Mutating a nanobody against a Limnospira reverse transcriptase

The target is a reverse transcriptase from Limnospira, possibly just one domain of the enzyme. Its site is mostly helical, with hydrophobic residues such as Ile56, Leu59 and Met60 lying among lysines and arginines.

Target sequence: MKGCKAHTEVIKGVIKQHKTAPQSALISKLNPSIKGWSNYYSGVVSSETFNKLDNIVWLMLRAWTVSRCRKVNYEKLGNYFQQGTVKLSNGKERHESWLFKTKDGFQLWKHN

Starting nanobody: EVQLVESGGGLVQAGGSLRLSCVASGISLENGLLAWYRQPPGNERDWVATIYEDDEDYADSVKGRFTVSRDNAKNTLYLQMNSLEPEDTATYYCWDPDNDIWGQGTLVTVSS

Structure prediction before any mutation:
Amino acid sequence: MKGCKAHTEVIKGVIKQHKTAPQSALISKLNPSIKGWSNYYSGVVSSETFNKLDNIVWLMLRAWTVSRCRKVNYEKLGNYFQQGTVKLSNGKERHESWLFKTKDGFQLWKHN
Amino acid sequence: EVQLVESGGGLVQAGGSLRLSCVASGISLENGLLAWYRQPPGNERDWVATIYEDDEDYADSVKGRFTVSRDNAKNTLYLQMNSLEPEDTATYYCWDPDNDIWGQGTLVTVSS
């Protein structure tokens, strides 16, 4: 748990520091942290733990997005979040209920 | 010891209101990321609302009816639930992702 807590604190700090930044800037800063942590711990962290981390990230990114849209216009969430299919390392595809990506396809890495 | 304890659940008629509380001990809820989830009978746990610093976010099914808030002096997270519907019947949980702690839950039953 200590490694997970330290990792989520880093992510929280990045989001807080990018409160007014474009989505692409936030993704650019977060991706190295998520990729590096996920790769380093892939042999020892369960899929359930990666899903918990992705859920925490989702909660924080929704809050970031709503704050930008001035909390009253949830119709703009589709500019930041989409559903979609991702390829797994085994070549199979998986449907994701949420992806955080720009209109031109620059996408946040997910832990799982 | 770190604990979250929910209270305020009960039986209420459709159209009624309840206010749930989640009191923390051993940790501070100030400015943290905190969430309410609910688990309807026989179903999985669903996200309800998030508070992060000054920002609030809500599931579409409760938007406009529920309000999340925090009282830093009382170290308490609240969920004000108005215009309750039978579909709101569930066990309600508070979650502190930073410490990976859930409360025990408080049952809300909305009769038609």

Residues are numbered sequentially along each chain, not by an antibody convention. Every structure and every effect on binding described here is computed, not measured. Each mutant is compared with the parent sequence, the best design up to that point.

The first mutant changes Asp100 to Thr in the nanobody's CDR3 loop. The predicted verdict is a loss. Aspartate forms a salt bridge with target Lys52, whereas neutral threonine finds no steady partner. The hydrogen bond from nanobody Tyr37 to target Asn55 also disappears, as does the packing of nanobody Trp95 on target Leu59.

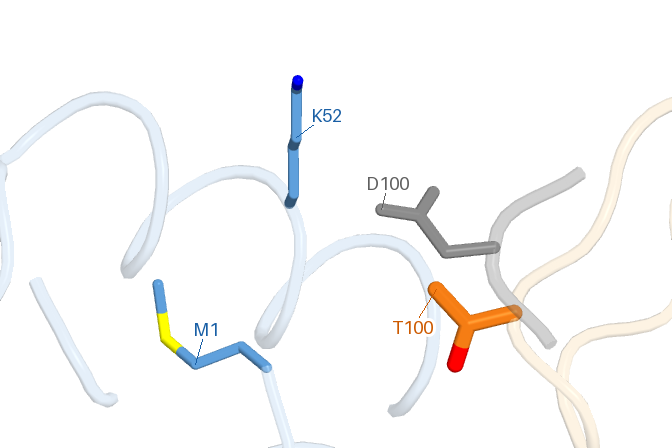
Asp100 to Thr near target Met1 and Lys52, with the old side chain gray, the new one orange and target residues blue. Only one of the repeated predictions is pictured each time, with dashes for its possible hydrogen bonds; the text follows the consensus of the predictions, so the two can differ.

In CDR2, Glu56 to Lys is paired with Asp57 to Leu. The model estimates that binding is greatly diminished, and it cannot place the nanobody with confidence. Glu56 only grazes target Val66, but Asp57 lies against target Arg62 and pairs with its charge. Trading two acids for a base and a hydrocarbon plausibly suits this positive surface poorly.

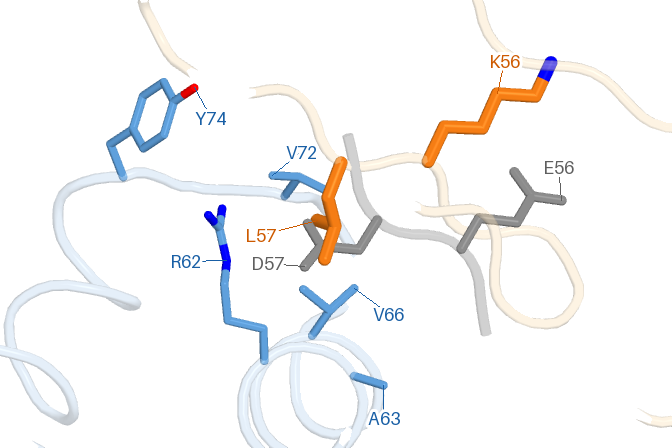
Glu56 to Lys and Asp57 to Leu near target Arg62, Ala63 and Val66.

Leu33 to Phe in CDR1, together with Glu53 to Ala in CDR2, is expected to weaken binding severely. No reliable complex emerges. In the parent, Leu33 rests on target Leu59 and Met60, and Glu53 forms a salt bridge with target Lys16. Crowding by the ring or loss of the charge could be responsible.

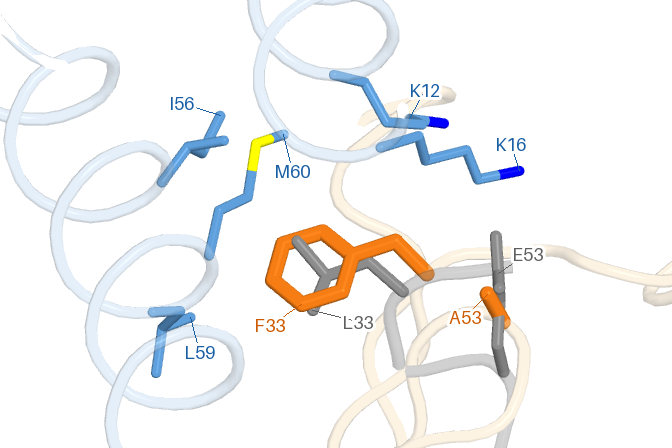
Leu33 to Phe and Glu53 to Ala near target Lys16, Leu59 and Met60.

Should Asp100 to Ser be adopted, the target is predicted to be held more weakly. Serine hydrogen-bonds to target Lys52 in place of the salt bridge, and nanobody Asp55 gains a salt bridge with target Arg70. Since both serine and threonine fall short, position 100 probably needs the charge itself.

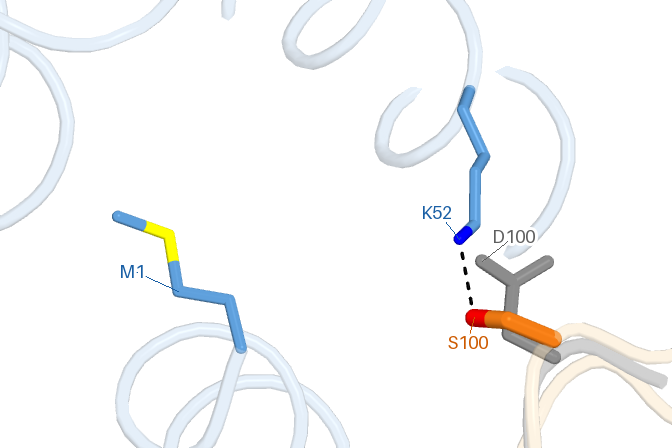
Asp100 to Ser near target Met1 and Lys52.

Glu56 to Phe with Tyr58 to Ile, both in CDR2, is likely an improvement in predicted binding. Where glutamate brushed target Val66, Phe56 lies against target Arg70 and makes a backbone hydrogen bond to it. Position 58 scarcely reaches target Arg62 with either side chain, and nanobody Tyr52 loses contact with target Ala63. Aromatic rings pack well on arginine, so Phe56 may contribute, though neither mutation is tested alone. Both enter the parent sequence.

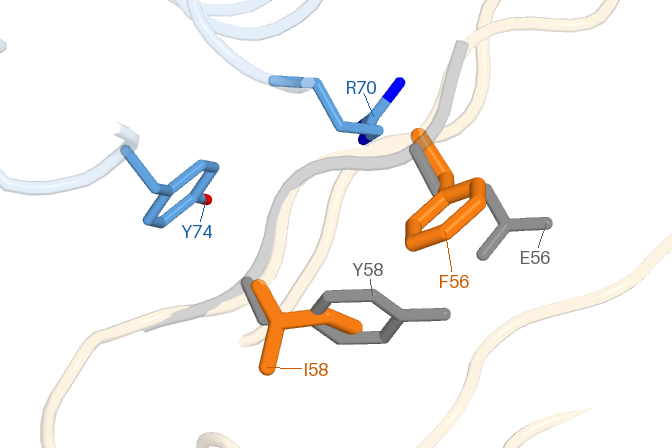
Glu56 to Phe and Tyr58 to Ile near target Arg70 and Tyr74.

The next mutant combines Asp57 to Ile with Ile58 to Leu. The computed verdict is a large loss, with no dependable binding geometry. The exchange at position 58 is conservative and involves little contact, so suspicion falls on the removal of the salt bridge between Asp57 and target Arg62.

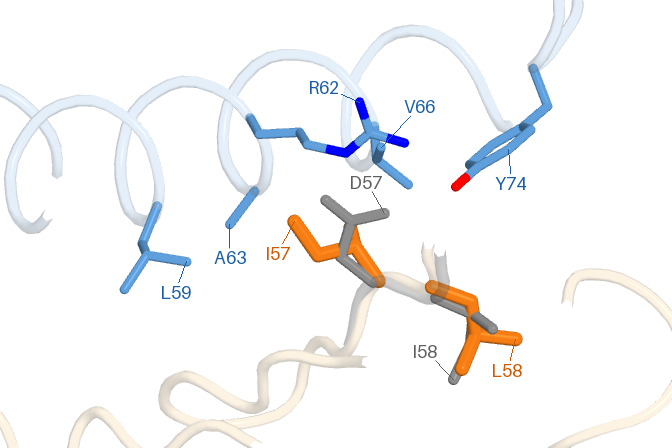
Asp57 to Ile and Ile58 to Leu near target Leu59, Arg62 and Val66.

For Asp55 to Leu in CDR2, the model estimates a boost in binding. Aspartate hydrogen-bonds to target Ser67; leucine instead packs against target Lys19 and Ala63. Nanobody Thr50 now meets target Leu59, while Tyr52 gains contact with target Met60 and a hydrogen bond to the backbone of target Lys12. A lysine's long hydrocarbon stem offers a nonpolar surface, and leucine may use it to seat the loop more closely. Leu55 joins the parent.

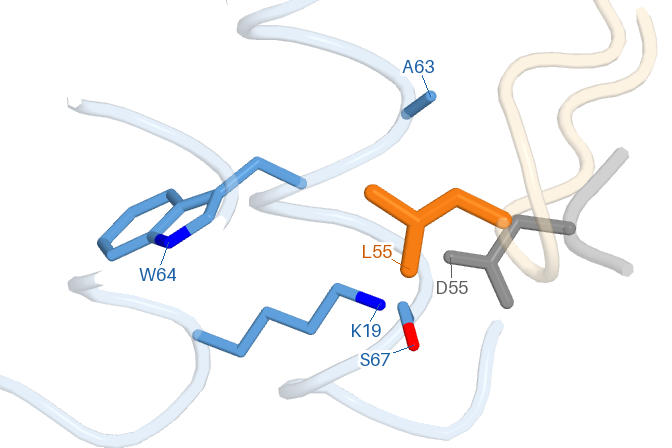
Asp55 to Leu near target Lys19, Ala63 and Ser67.

Asp57 to Leu, combined with Pro97 to Phe in CDR3, is expected to weaken binding sharply. The model settles on no convincing complex. Asp57 in this parent touches target Ala63 and Val66 as well as pairing with Arg62, and Pro97 sits on target Ile56. Leucine cannot replace the ionic contact, and the bulky ring may add its own problem.

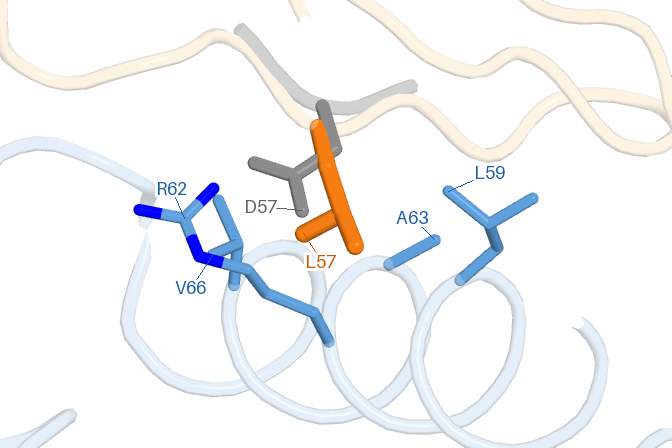
Asp57 to Leu, laid onto the parent's pose, near target Arg62, Ala63 and Val66.

With Asp98 to Asn in CDR3, the modelled grip on the target is weaker. Aspartate sits close to the like charge of target Glu9 but forms a salt bridge with target Lys12. Asparagine removes the repulsion and hydrogen-bonds to target Thr8 and Glu9, at the cost of that bridge. Contacts shift elsewhere too: nanobody Leu55 moves from target Lys19 to Ser67, and Asp54 loses its salt bridge with Lys19. The attraction apparently outweighs the repulsion.

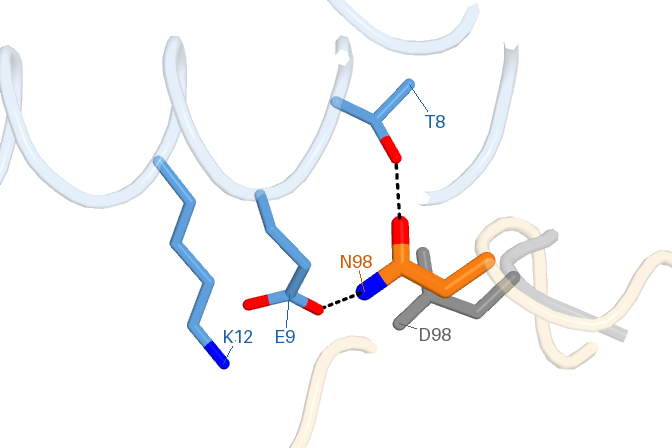
Asp98 to Asn near target Thr8, Glu9 and Lys12.

Asp57 to Gln with Pro97 to Arg is likely a major setback for predicted binding, leaving the nanobody's position uncertain. Glutamine is polar but lacks the charge that pairs with target Arg62. Arginine replaces the proline on target Ile56 and brings positive charge to a region already rich in lysine. Either could matter.

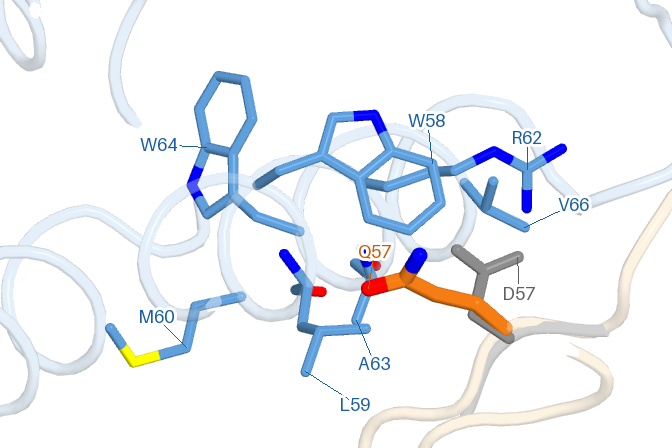
Asp57 to Gln, laid onto the parent's pose, near target Leu59, Arg62 and Val66.

Another CDR2 mutant carries Tyr52 to Phe and Glu53 to Asp. The predicted verdict is a gain. Phe52 gives up the hydrogen bond to the backbone of target Lys12, but its packing extends from target Lys12 and Met60 to include Ile15 and Lys16. The shorter Asp53 still lies against Lys16 and keeps the salt bridge with target Lys19, though not the one with Lys16. Broader nonpolar contact may repay the lost polar bonds, but the two effects cannot be separated. Both mutations pass into the parent.

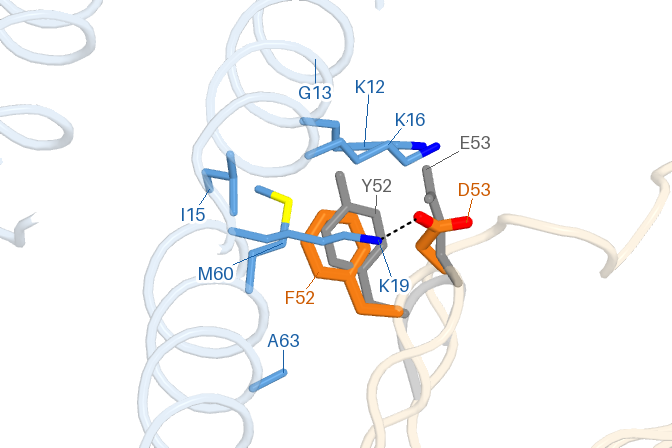
Tyr52 to Phe and Glu53 to Asp near target Lys12, Ile15, Lys16, Lys19 and Met60.

The model estimates that Ile58 to Leu alone leaves binding about the same, so the parent keeps isoleucine. Both residues hydrogen-bond to target Arg62 through the backbone, which either side chain permits. This tolerance points to Asp57 to Ile as the cause of the earlier paired loss, although the parent has since changed.

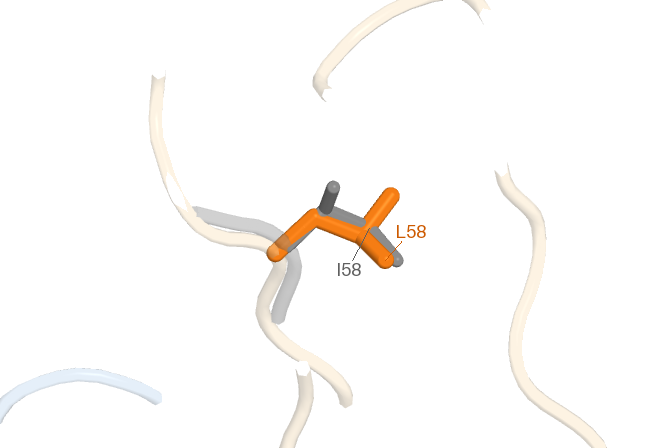
Ile58 to Leu, with no target residue close enough to be drawn.

Pro97 to Gln is expected to leave binding much as it is, and is not retained. Glutamine preserves the contact with target Ile56 and adds a hydrogen bond to target Lys12, while nanobody Asn99 loses its bond to target Lys5. The two changes may cancel.

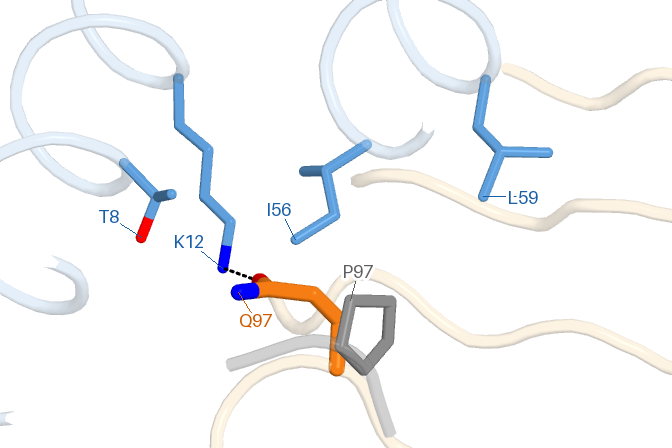
Pro97 to Gln near target Lys12 and Ile56.

Should Asp57 to Leu and Asn99 to Arg in CDR3 be adopted together, the predicted hold is far weaker, with no well-defined complex. The salt bridge to target Arg62 is again removed, and a positive side chain replaces the hydrogen-bond partner of target Lys5, inviting repulsion.

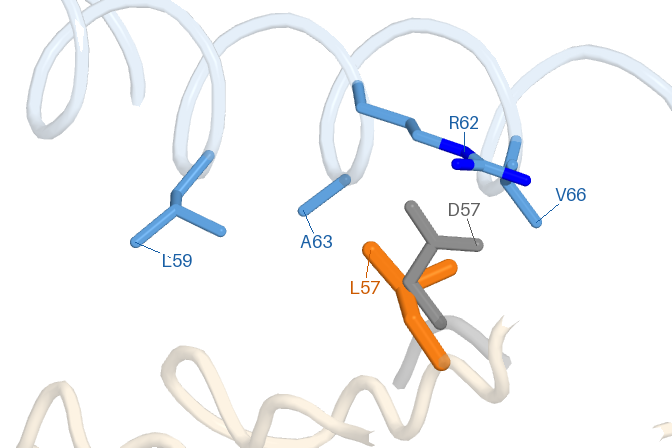
Asp57 to Leu near target Arg62, Ala63 and Val66.

Phe52 to Leu with Asp57 to Tyr is likely a severe setback, by the model's estimate, and again yields no trustworthy placement. Leucine offers less surface than the ring spanning target Lys12, Ile15, Lys16 and Met60, while tyrosine puts a large neutral group where aspartate meets target Arg62.

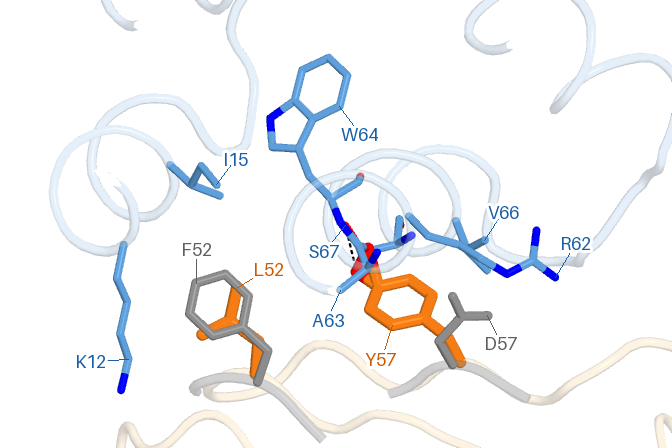
Phe52 to Leu and Asp57 to Tyr near target Lys12, Ile15, Arg62 and Val66.

For Asp53 to Thr with Pro97 to Glu, the computed verdict is roughly neutral, and the parent stands. Thr53 stays against target Lys16 but trades the salt bridge with target Lys19 for a hydrogen bond. Glu97 keeps the contact with target Ile56 and gains a salt bridge with target Lys12, while nanobody Asn99 lets go of target Lys5. The gains and losses may balance.

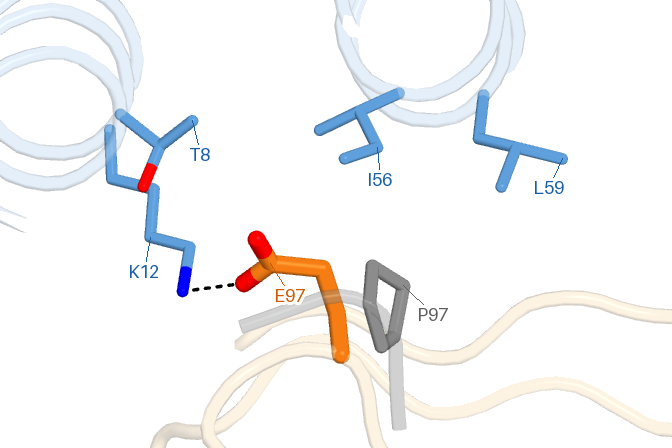
Pro97 to Glu near target Lys12 and Ile56.

The best design carries Phe52, Asp53, Leu55, Phe56 and Ile58, all in CDR2. Its interface is modelled with confidence, and it is predicted to bind far better than the starting nanobody, although the contact between Phe56 and target Arg70 is no longer evident.

Final nanobody: EVQLVESGGGLVQAGGSLRLSCVASGISLENGLLAWYRQPPGNERDWVATIFDDLFDIADSVKGRFTVSRDNAKNTLYLQMNSLEPEDTATYYCWDPDNDIWGQGTLVTVSS

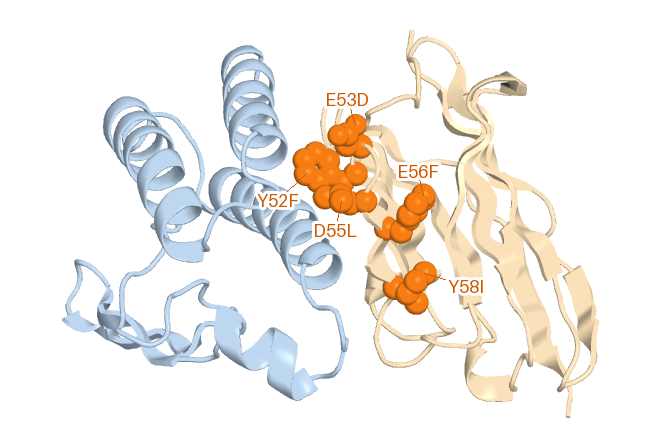
The final complex, with the target pale blue, the nanobody pale orange and the mutated side chains as orange spheres.

For this target, the predictions favor a nonpolar core bordered by acids. Nanobody Leu33, Trp47, Thr50 and Trp95 cover the patch around target Trp58, Leu59 and Met60. Phe52 and Leu55 extend that packing onto target Ile15, Ala63 and neighboring lysines. Around them, the predictions favor aspartates at nanobody positions 57, 98 and 100, facing target Arg62, Lys12 and Lys52, with Asp53 and Asp54 beside target Lys19. Position 58 accepts isoleucine or leucine, and position 97 accepts proline or glutamine.

The changes to avoid are neutral replacements for Asp98 or Asp100 and, above all, for Asp57. Every mutant lacking Asp57 suffers a large predicted loss, though each carries a second mutation. Added positive charge appears only in those same mutants, so the case against it rests mainly on the target's many basic side chains.